# Design review: a nanobody against bacterial carbonic anhydrase

The starting design is a 113-residue nanobody (VHH) modelled against the edge of a β-sheet, and the neighbouring loops and helices, of a bacterial carbonic anhydrase.

Target: MGGERRPGMNKVFHFAAPREKYHCDAAIVWCFDNRFELGFRKFLKRIGVANSDPIKVAGGAKCLASPDQESEREFVVGQIRKSMRLHGTRRVILMLHSDCGAYGGLAAGFGDDAAAERAHHREELSRAADYLERAVPGLEIESYFVDFEGVWAVERAAASGTYGS

Starting nanobody: QVQLVESGGGLVQPGRSLRLSCAASGYTISSRTMAWYRQAPGKQRELVASIFPGGETDYADSVKGRFTISRDNGKNTVYLQMNSLKPEDTAVYYCNVLGTGYWGQGTQVTVSS

Modelled complex:
């Protein structure tokens, strides 16, 4: 069978994709810096995130923590709500990474002080998570910092309404 | 809502063992990464062990070979088997869903002569 022809369209590559919609294990708010993509995707697989709705934007979770404009927060929260409605998402993963251009990179943004960068991004991830928790109550939020050596879990204060704390 | 309850802490002599349990309610742990942290007085809380949904485990260097994390998904419970305990293992041990704000109240482990 030759390539299919449709009005104004010519098939240039063939594959078969599953028609069944998926249940999303997590929406991911992360930066489009591709240096970390493979490593973080391996980590996501390890933590059981097989199906995800990626929201890849410059600065990743910066858009929730310290956006340049409030419309950035509104857009990302809107995408998360659509993921919840369309794919049953109840879990969001927030990511920031070392040497992120949206923060000026390690050199210009932090004077090559990796410890200062880590401390700042820990606080940024906390701000992003707190905002998102208020904007979308009941959402499970995980936060990770990524550097050139691996993925670091970010400690958070007990979530509002958590028993046993 | 979500509750994580640790138990099994206590006072023991060096070289002895303890088994900590973390029972979860209002939250299903089977598909989540579960972790044990500890915090000694005046120190930062540190990650001790994690168990991933696929069963893989990871340990802090200071406890590797002595501690074993495990889970029983049927009981919705995570365990930390602590062998060859040392005074430096003295801390409050916390159960956590990795990367989240879901924490237990902690259970005290004291290792002293």
């Amino acid at each position: 069978m030759g390539g299919e022809r449709r009005p104004g369209m010519n098939k240039v590559f063939h594959f078969a994709a599953p028609r069944e919609k998926y249940h999303c294990d997590a929406a991911i708010v992360w930066c489009f810096d591709n240096r970390f993509e493979l490593g973080f995707r391996k980590f996501l697989k390890r933590i059981g995130v097989a199906n995800s709705d990626p929201i890849k934007v410059a600065g990743g979770a910066k858009c929730l923590a310290s956006p340049d404009q409030e419309s950035e927060r509104e857009f990302v929260v809107g995408q998360i709500r659509k993921s919840m409605r369309l794919h049953g998402t109840r879990r969001v993963i927030l990511m920031l990474h070392s040497d992120c251009g949206a923060y000026g990179g390690l050199a210009a943004g932090f004077g090559d002080d990796a410890a200062a960068e880590r401390a700042h991004h820990r606080e940024e991830l906390s701000r992003a998570a707190d905002y998102l928790e208020r904007a979308v109550p009941g959402l499970e939020i995980e936060s990770y910092f990524v550097d050139f050596e691996g993925v670091w879990a970010v400690e958070r204060a007990a979530a509002s309404g958590t028993y046993g704390s | 809502q979500v509750q994580l309850v640790e138990s099994g802490g206590g006072l023991v002599q060096p070289g002895r063992s303890l088994r900590l349990s973390c029972a979860a309610s209002g939250y299903t742990i089977s598909s989540r990464t579960m972790a044990w942290y500890r915090q000694a007085p005046g120190k930062q809380r540190e990650l001790v062990a994690s168990i991933f949904p696929g069963g893989e485990t990871d340990y802090a260097d200071s406890v590797k070979g002595r501690f074993t994390i495990s889970r029983d998904n049927g009981k919705n419970t995570v365990y930390l088997q602590m062998n060859s305990l040392k005074p430096e293992d003295t801390a409050v041990y916390y159960c956590n869903v990795l990367g989240t704000g879901y924490w237990g109240q902690g259970t005290q482990v004291t290792v002293s002569s």

All structures and binding effects here are model predictions, and experiments might show otherwise. Numbering is sequential along each chain and follows no antibody scheme.

In the nanobody's CDR3, G99 forms a backbone-to-backbone hydrogen bond with target S143, and G101 does the same with target A159. L98 lies against target A153, and Y102 against target A159. In CDR1, Y27 rests on target E140, while R32 forms a salt bridge with E140 and presses against the like-charged target R91. F52 and P53 of CDR2 cover target R46, I47 and G48. From the framework, Q1 meets target Y163, Y37 meets target E155, and W103 hydrogen-bonds to the backbone of target R156.

Each step changes one nanobody residue in the parent, the best design up to that point.

## Step 1: R32→I

In silico, R32→I should sharply lower affinity for the target. Isoleucine in this CDR1 position cannot form the salt bridge with target E140, and the variant has no reliable placement. The bridge probably outweighs any repulsion from target R91. R32 stays.

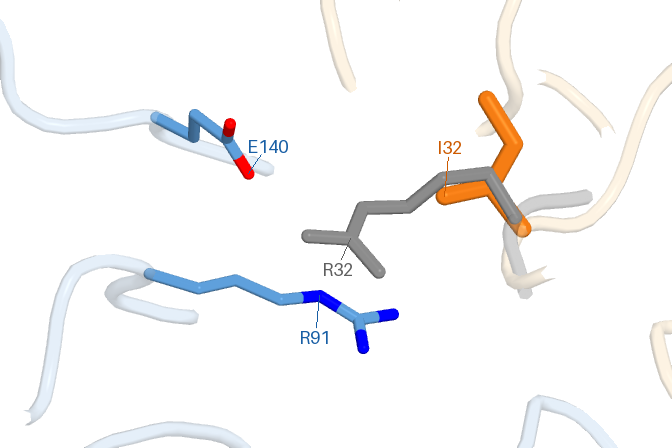
R32→I beside target R91 and E140, with the old side chain in gray, the new one in orange and target residues in blue. These views use one predicted model apiece and draw its polar contacts as dashes; the description keeps to bonds found in a majority of the models.

## Step 2: Y102→L

With Y102→L, predicted binding suffers badly. The CDR3 tyrosine lies against target A159, whereas the leucine variant cannot be docked with confidence. Leucine may be a poor stand-in for the broad ring, and the parent is kept.

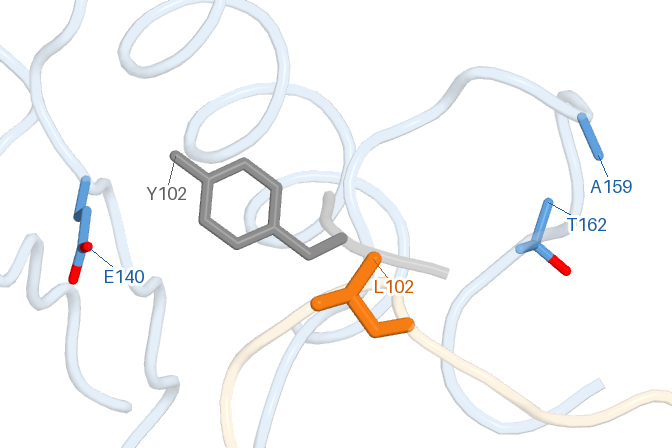
Y102→L with target E140, A159 and T162.

## Step 3: Y27→V

Computationally, the binder carrying Y27→V binds more favorably than the parent. Valine gives up the CDR1 tyrosine's contact with target E140 and finds no lasting partner. Elsewhere, nanobody L98 gains a backbone hydrogen bond to target Y144, and W103 settles against target E155. Removing the ring may let the nanobody seat better along the sheet. This variant becomes the parent.

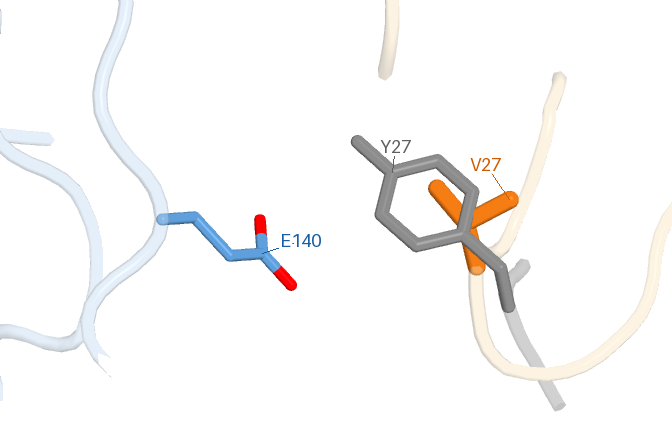
Y27→V beside target E140.

## Step 4: Y102→L with V27 in place

In this Y102→L variant, modelled recognition of the target is far poorer than in the parent. The tyrosine now only grazes target L139 and E140, yet leucine again leaves the placement uncertain. Such light contacts do not explain the loss, so the ring may instead support CDR3's shape. Y102 stays.

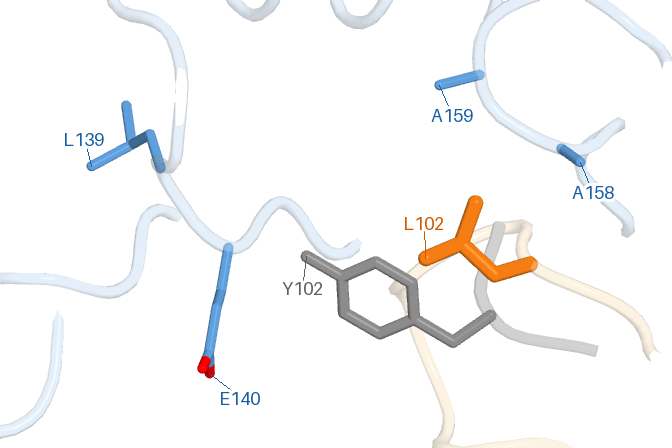
Y102→L laid onto the parent's pose, with target L139, E140, A158 and A159.

## Step 5: D58→F

D58→F is predicted to lower affinity steeply. The CDR2 aspartate only brushes target R46, but with phenylalanine no dependable complex emerges. A negative charge near that arginine may matter more than the faint contact suggests. The substitution is dropped.

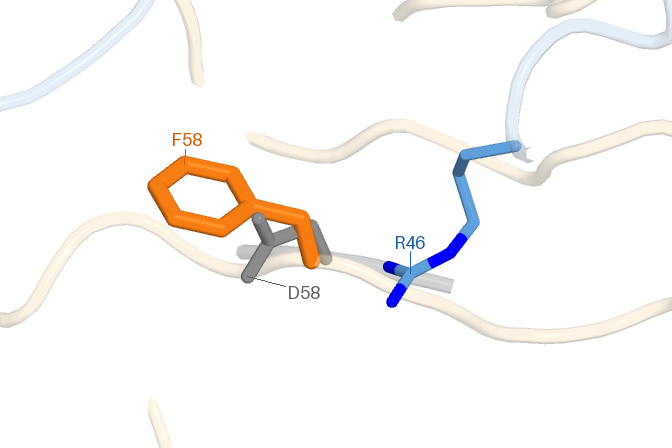
D58→F beside target R46.

## Step 6: G101→R

As for G101→R, predicted binding improves. In the parent, this CDR3 glycine skims the target loop from R156 to A159. Arginine lies against target R156 and A159 and reaches target E133 for a salt bridge. These gains apparently outweigh the nearby positive charge of R156, and R101 is carried forward.

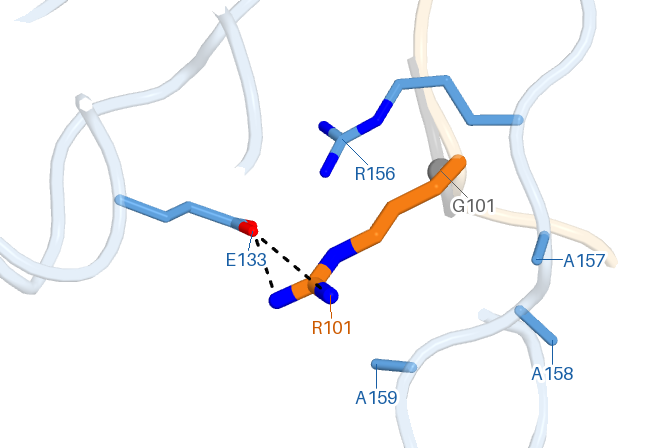
G101→R with target E133 and the loop from R156 to A159.

## Step 7: G99→A

The binder carrying G99→A is computed to bind more favorably than the parent. Alanine keeps the CDR3 backbone hydrogen bond with target S143 and adds contact with target E142, Y144 and A153. Nanobody Y37 also gains packing against target E155, and R101 against target E133. The methyl group seems to fill a small gap without disturbing the backbone pairing. A99 joins the parent.

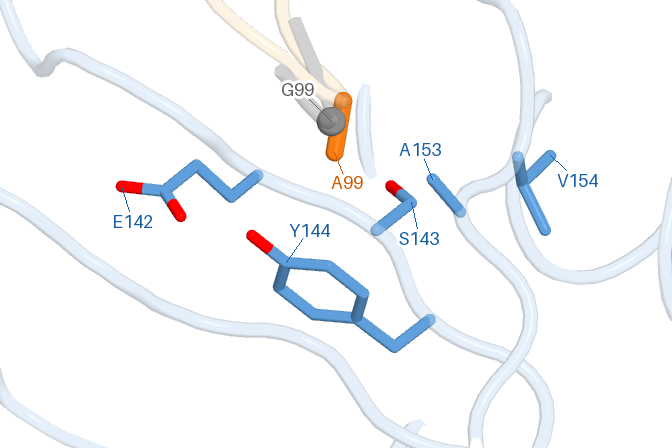
G99→A among target E142, S143, Y144, A153 and V154.

## Step 8: L98→P

In the L98→P variant, predicted recognition is much poorer than in the parent. Proline gives up leucine's contact with target A153 and only grazes target E142 and Y144. The packing of nanobody Y37 and R101 gained in step 7 also disappears. Proline's constrained backbone may distort CDR3 beside its pairing with the sheet. L98 is retained.

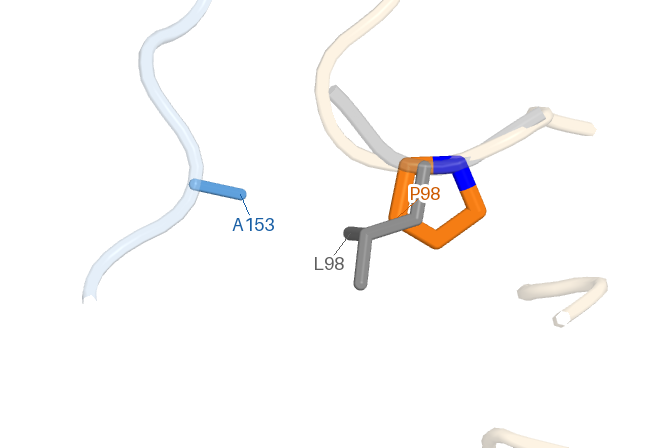
L98→P beside target A153.

## Step 9: T100→V

In silico, T100→V should greatly lower affinity. Both side chains lightly touch target I141 and E142 from CDR3, and threonine also brushes target R156. With valine the pose shifts: nanobody R101 loses packing against target E133 and A159, meeting target A129 and forming a salt bridge with D130. Framework Q105 loses a contact with target Y163. Valine resembles threonine in shape, so the missing hydroxyl may be responsible, although no hydrogen bond to the target accounts for this. T100 stays.

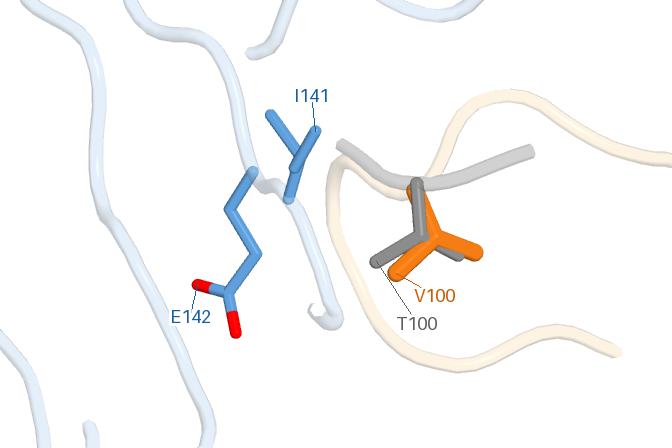
T100→V with target I141 and E142.

## Step 10: R101→V

With R101→V, computed binding suffers. Valine still touches target R156 but loses the E133 salt bridge and the A159 contact. Nanobody A99 also parts from target A153, and Q105 from target Y163. A short, neutral side chain apparently cannot span this site, and the parent stands.

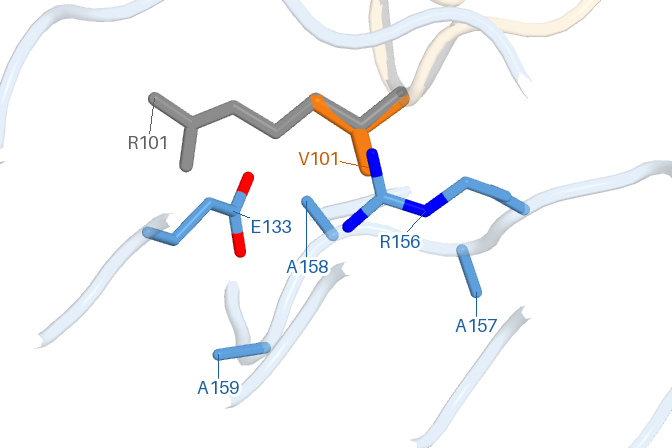
R101→V with target E133 and the loop from R156 to A159.

## Step 11: R101→E

Computationally, the binder carrying R101→E binds far less favorably than the parent. The variant has no trustworthy pose. Glutamate might seem a partner for target R156, but it replaces the attraction to target E133 with likely repulsion. R101 is kept.

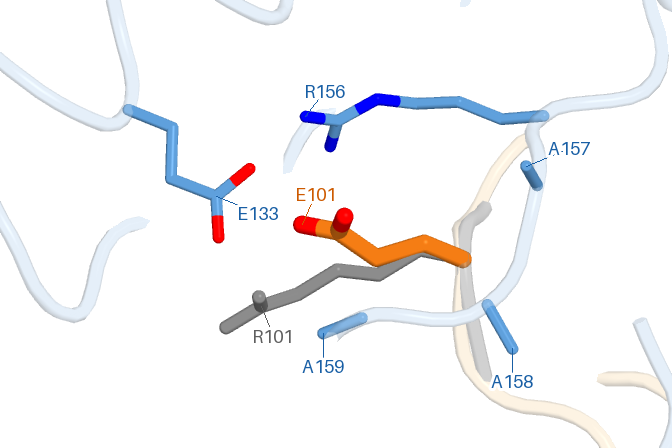
R101→E laid onto the parent's pose, with target E133 and R156 to A159.

## Step 12: T33→F

In the T33→F variant, modelled recognition is much poorer than in the parent. Phenylalanine turns a glancing CDR1 contact with target I47 into firm packing, but nanobody R101 no longer lies against target E133. The bulky ring may unsettle the fit elsewhere. T33 stays.

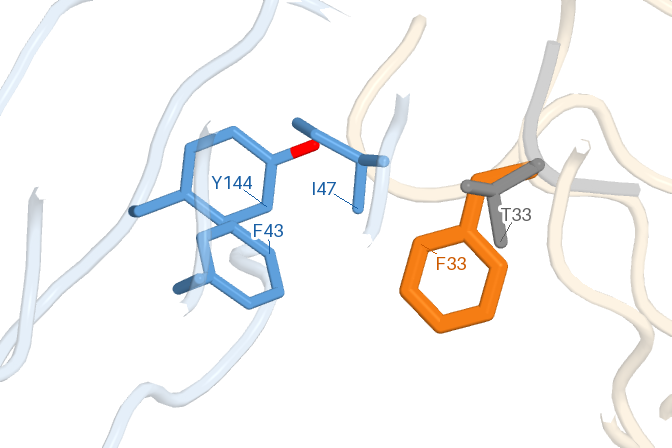
T33→F with target F43, I47 and Y144.

## Step 13: L98→M

L98→M is predicted to leave affinity about the same. Methionine rests against target A153 just as leucine does, which suggests that a flexible, nonpolar side chain of similar size serves equally well. The parent keeps L98.

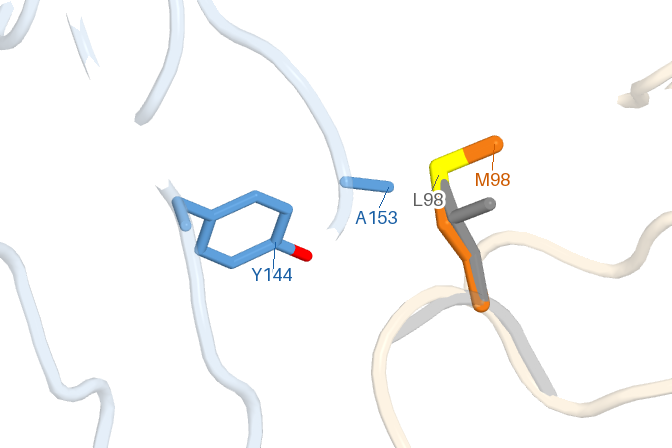
L98→M with target Y144 and A153.

## Step 14: R101→W

As for R101→W, predicted binding suffers severely. Tryptophan touches target A129, S143, V154, E155 and R156, but the E133 salt bridge is gone and the pose shifts. Nanobody E56 gains a salt bridge with target R46, while W103 loses its hydrogen bond to target R156 and Q105 leaves target Y163. Broader contact seems not to repay the lost charge and displaced framework. R101 remains.

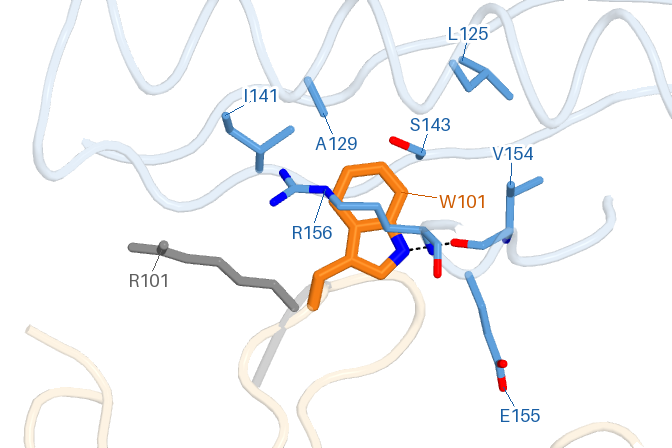
R101→W with target A129, S143, V154, E155 and R156.

## Step 15: A99→H

The binder carrying A99→H is computed to bind less favorably than the parent. Histidine keeps contact with target Y144 and A153 and hydrogen-bonds to target E155, but loses the E142 contact and the S143 backbone pairing. Nanobody V2, E56 and Y102 gain contacts with target E140, R46 and G138 respectively. Meanwhile, nanobody Y37 and L98 lose their packing, and W103 its hydrogen bond. The ring is probably too large for the gap alanine fills, and A99 stays.

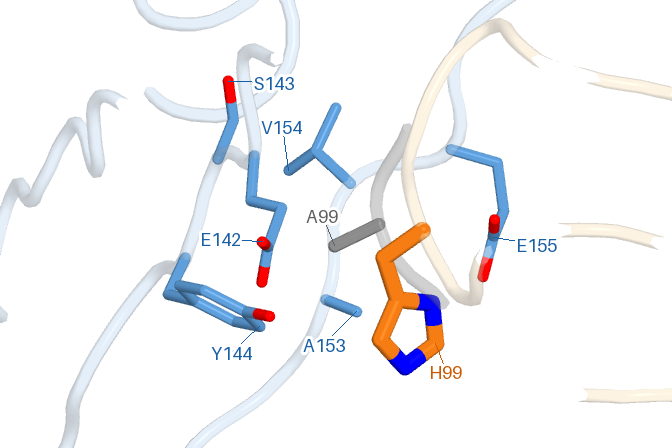
A99→H among target E142, S143, Y144, A153, V154 and E155.

## Step 16: L98→F

In the L98→F variant, predicted recognition is far poorer than in the parent. Phenylalanine still reaches target A153, but neighbouring A99 of the nanobody no longer does. The rigid ring may crowd a space that accepts leucine or methionine. The substitution is not kept.

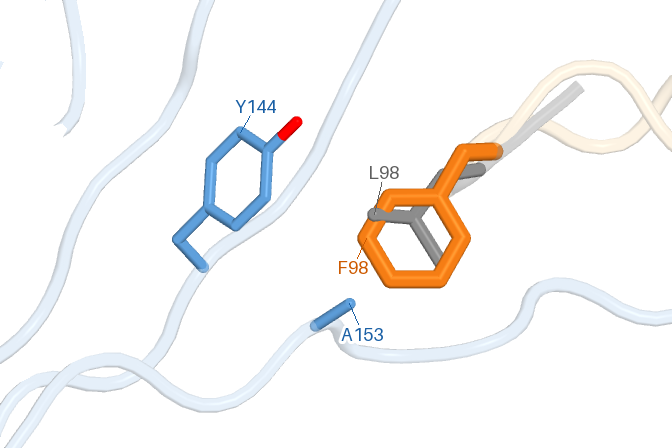
L98→F with target Y144 and A153.

## The design with Y27→V/G99→A/G101→R

The best design overall carries Y27→V/G99→A/G101→R. It is predicted to bind far better than the starting nanobody, and its modelled interface is moderately confident.

Final nanobody: QVQLVESGGGLVQPGRSLRLSCAASGVTISSRTMAWYRQAPGKQRELVASIFPGGETDYADSVKGRFTISRDNGKNTVYLQMNSLKPEDTAVYYCNVLATRYWGQGTQVTVSS

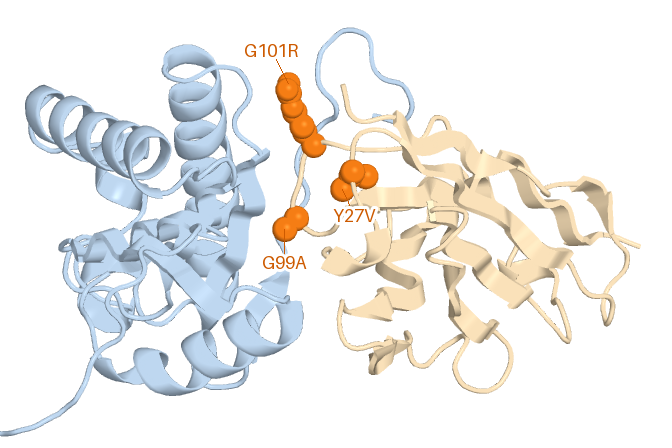
The final complex, with the target in pale blue, the nanobody in pale orange and the changed side chains as orange spheres.

## What the predictions favor

The predictions favor a CDR3 that fits closely along the target's sheet edge. Nanobody position 99 does best with alanine, which preserves backbone pairing with target S143 while touching E142, Y144 and A153. Position 98 suits leucine or methionine against target A153. Position 101 favors arginine, long and positive enough to reach target E133.

Charge pairing also appears on the flanks of the final model, where nanobody R32 bridges to target E140 and E142, and D58 to target R46. Nanobody F52 and P53 cover the patch around target I47, while Y37, W103 and Q105 meet the target loop from E155 to Y163. These five residues were never varied, so their importance is untested.

In the nanobody, the models prefer valine to tyrosine at 27 and favor keeping T100 and Y102 despite their light contacts. They argue against rings at 33, 58, 98, 99 and 101, proline at 98, and removing the positive charge at 32 or 101. Added contact tends to be favored only when the existing backbone pairing and salt bridges survive.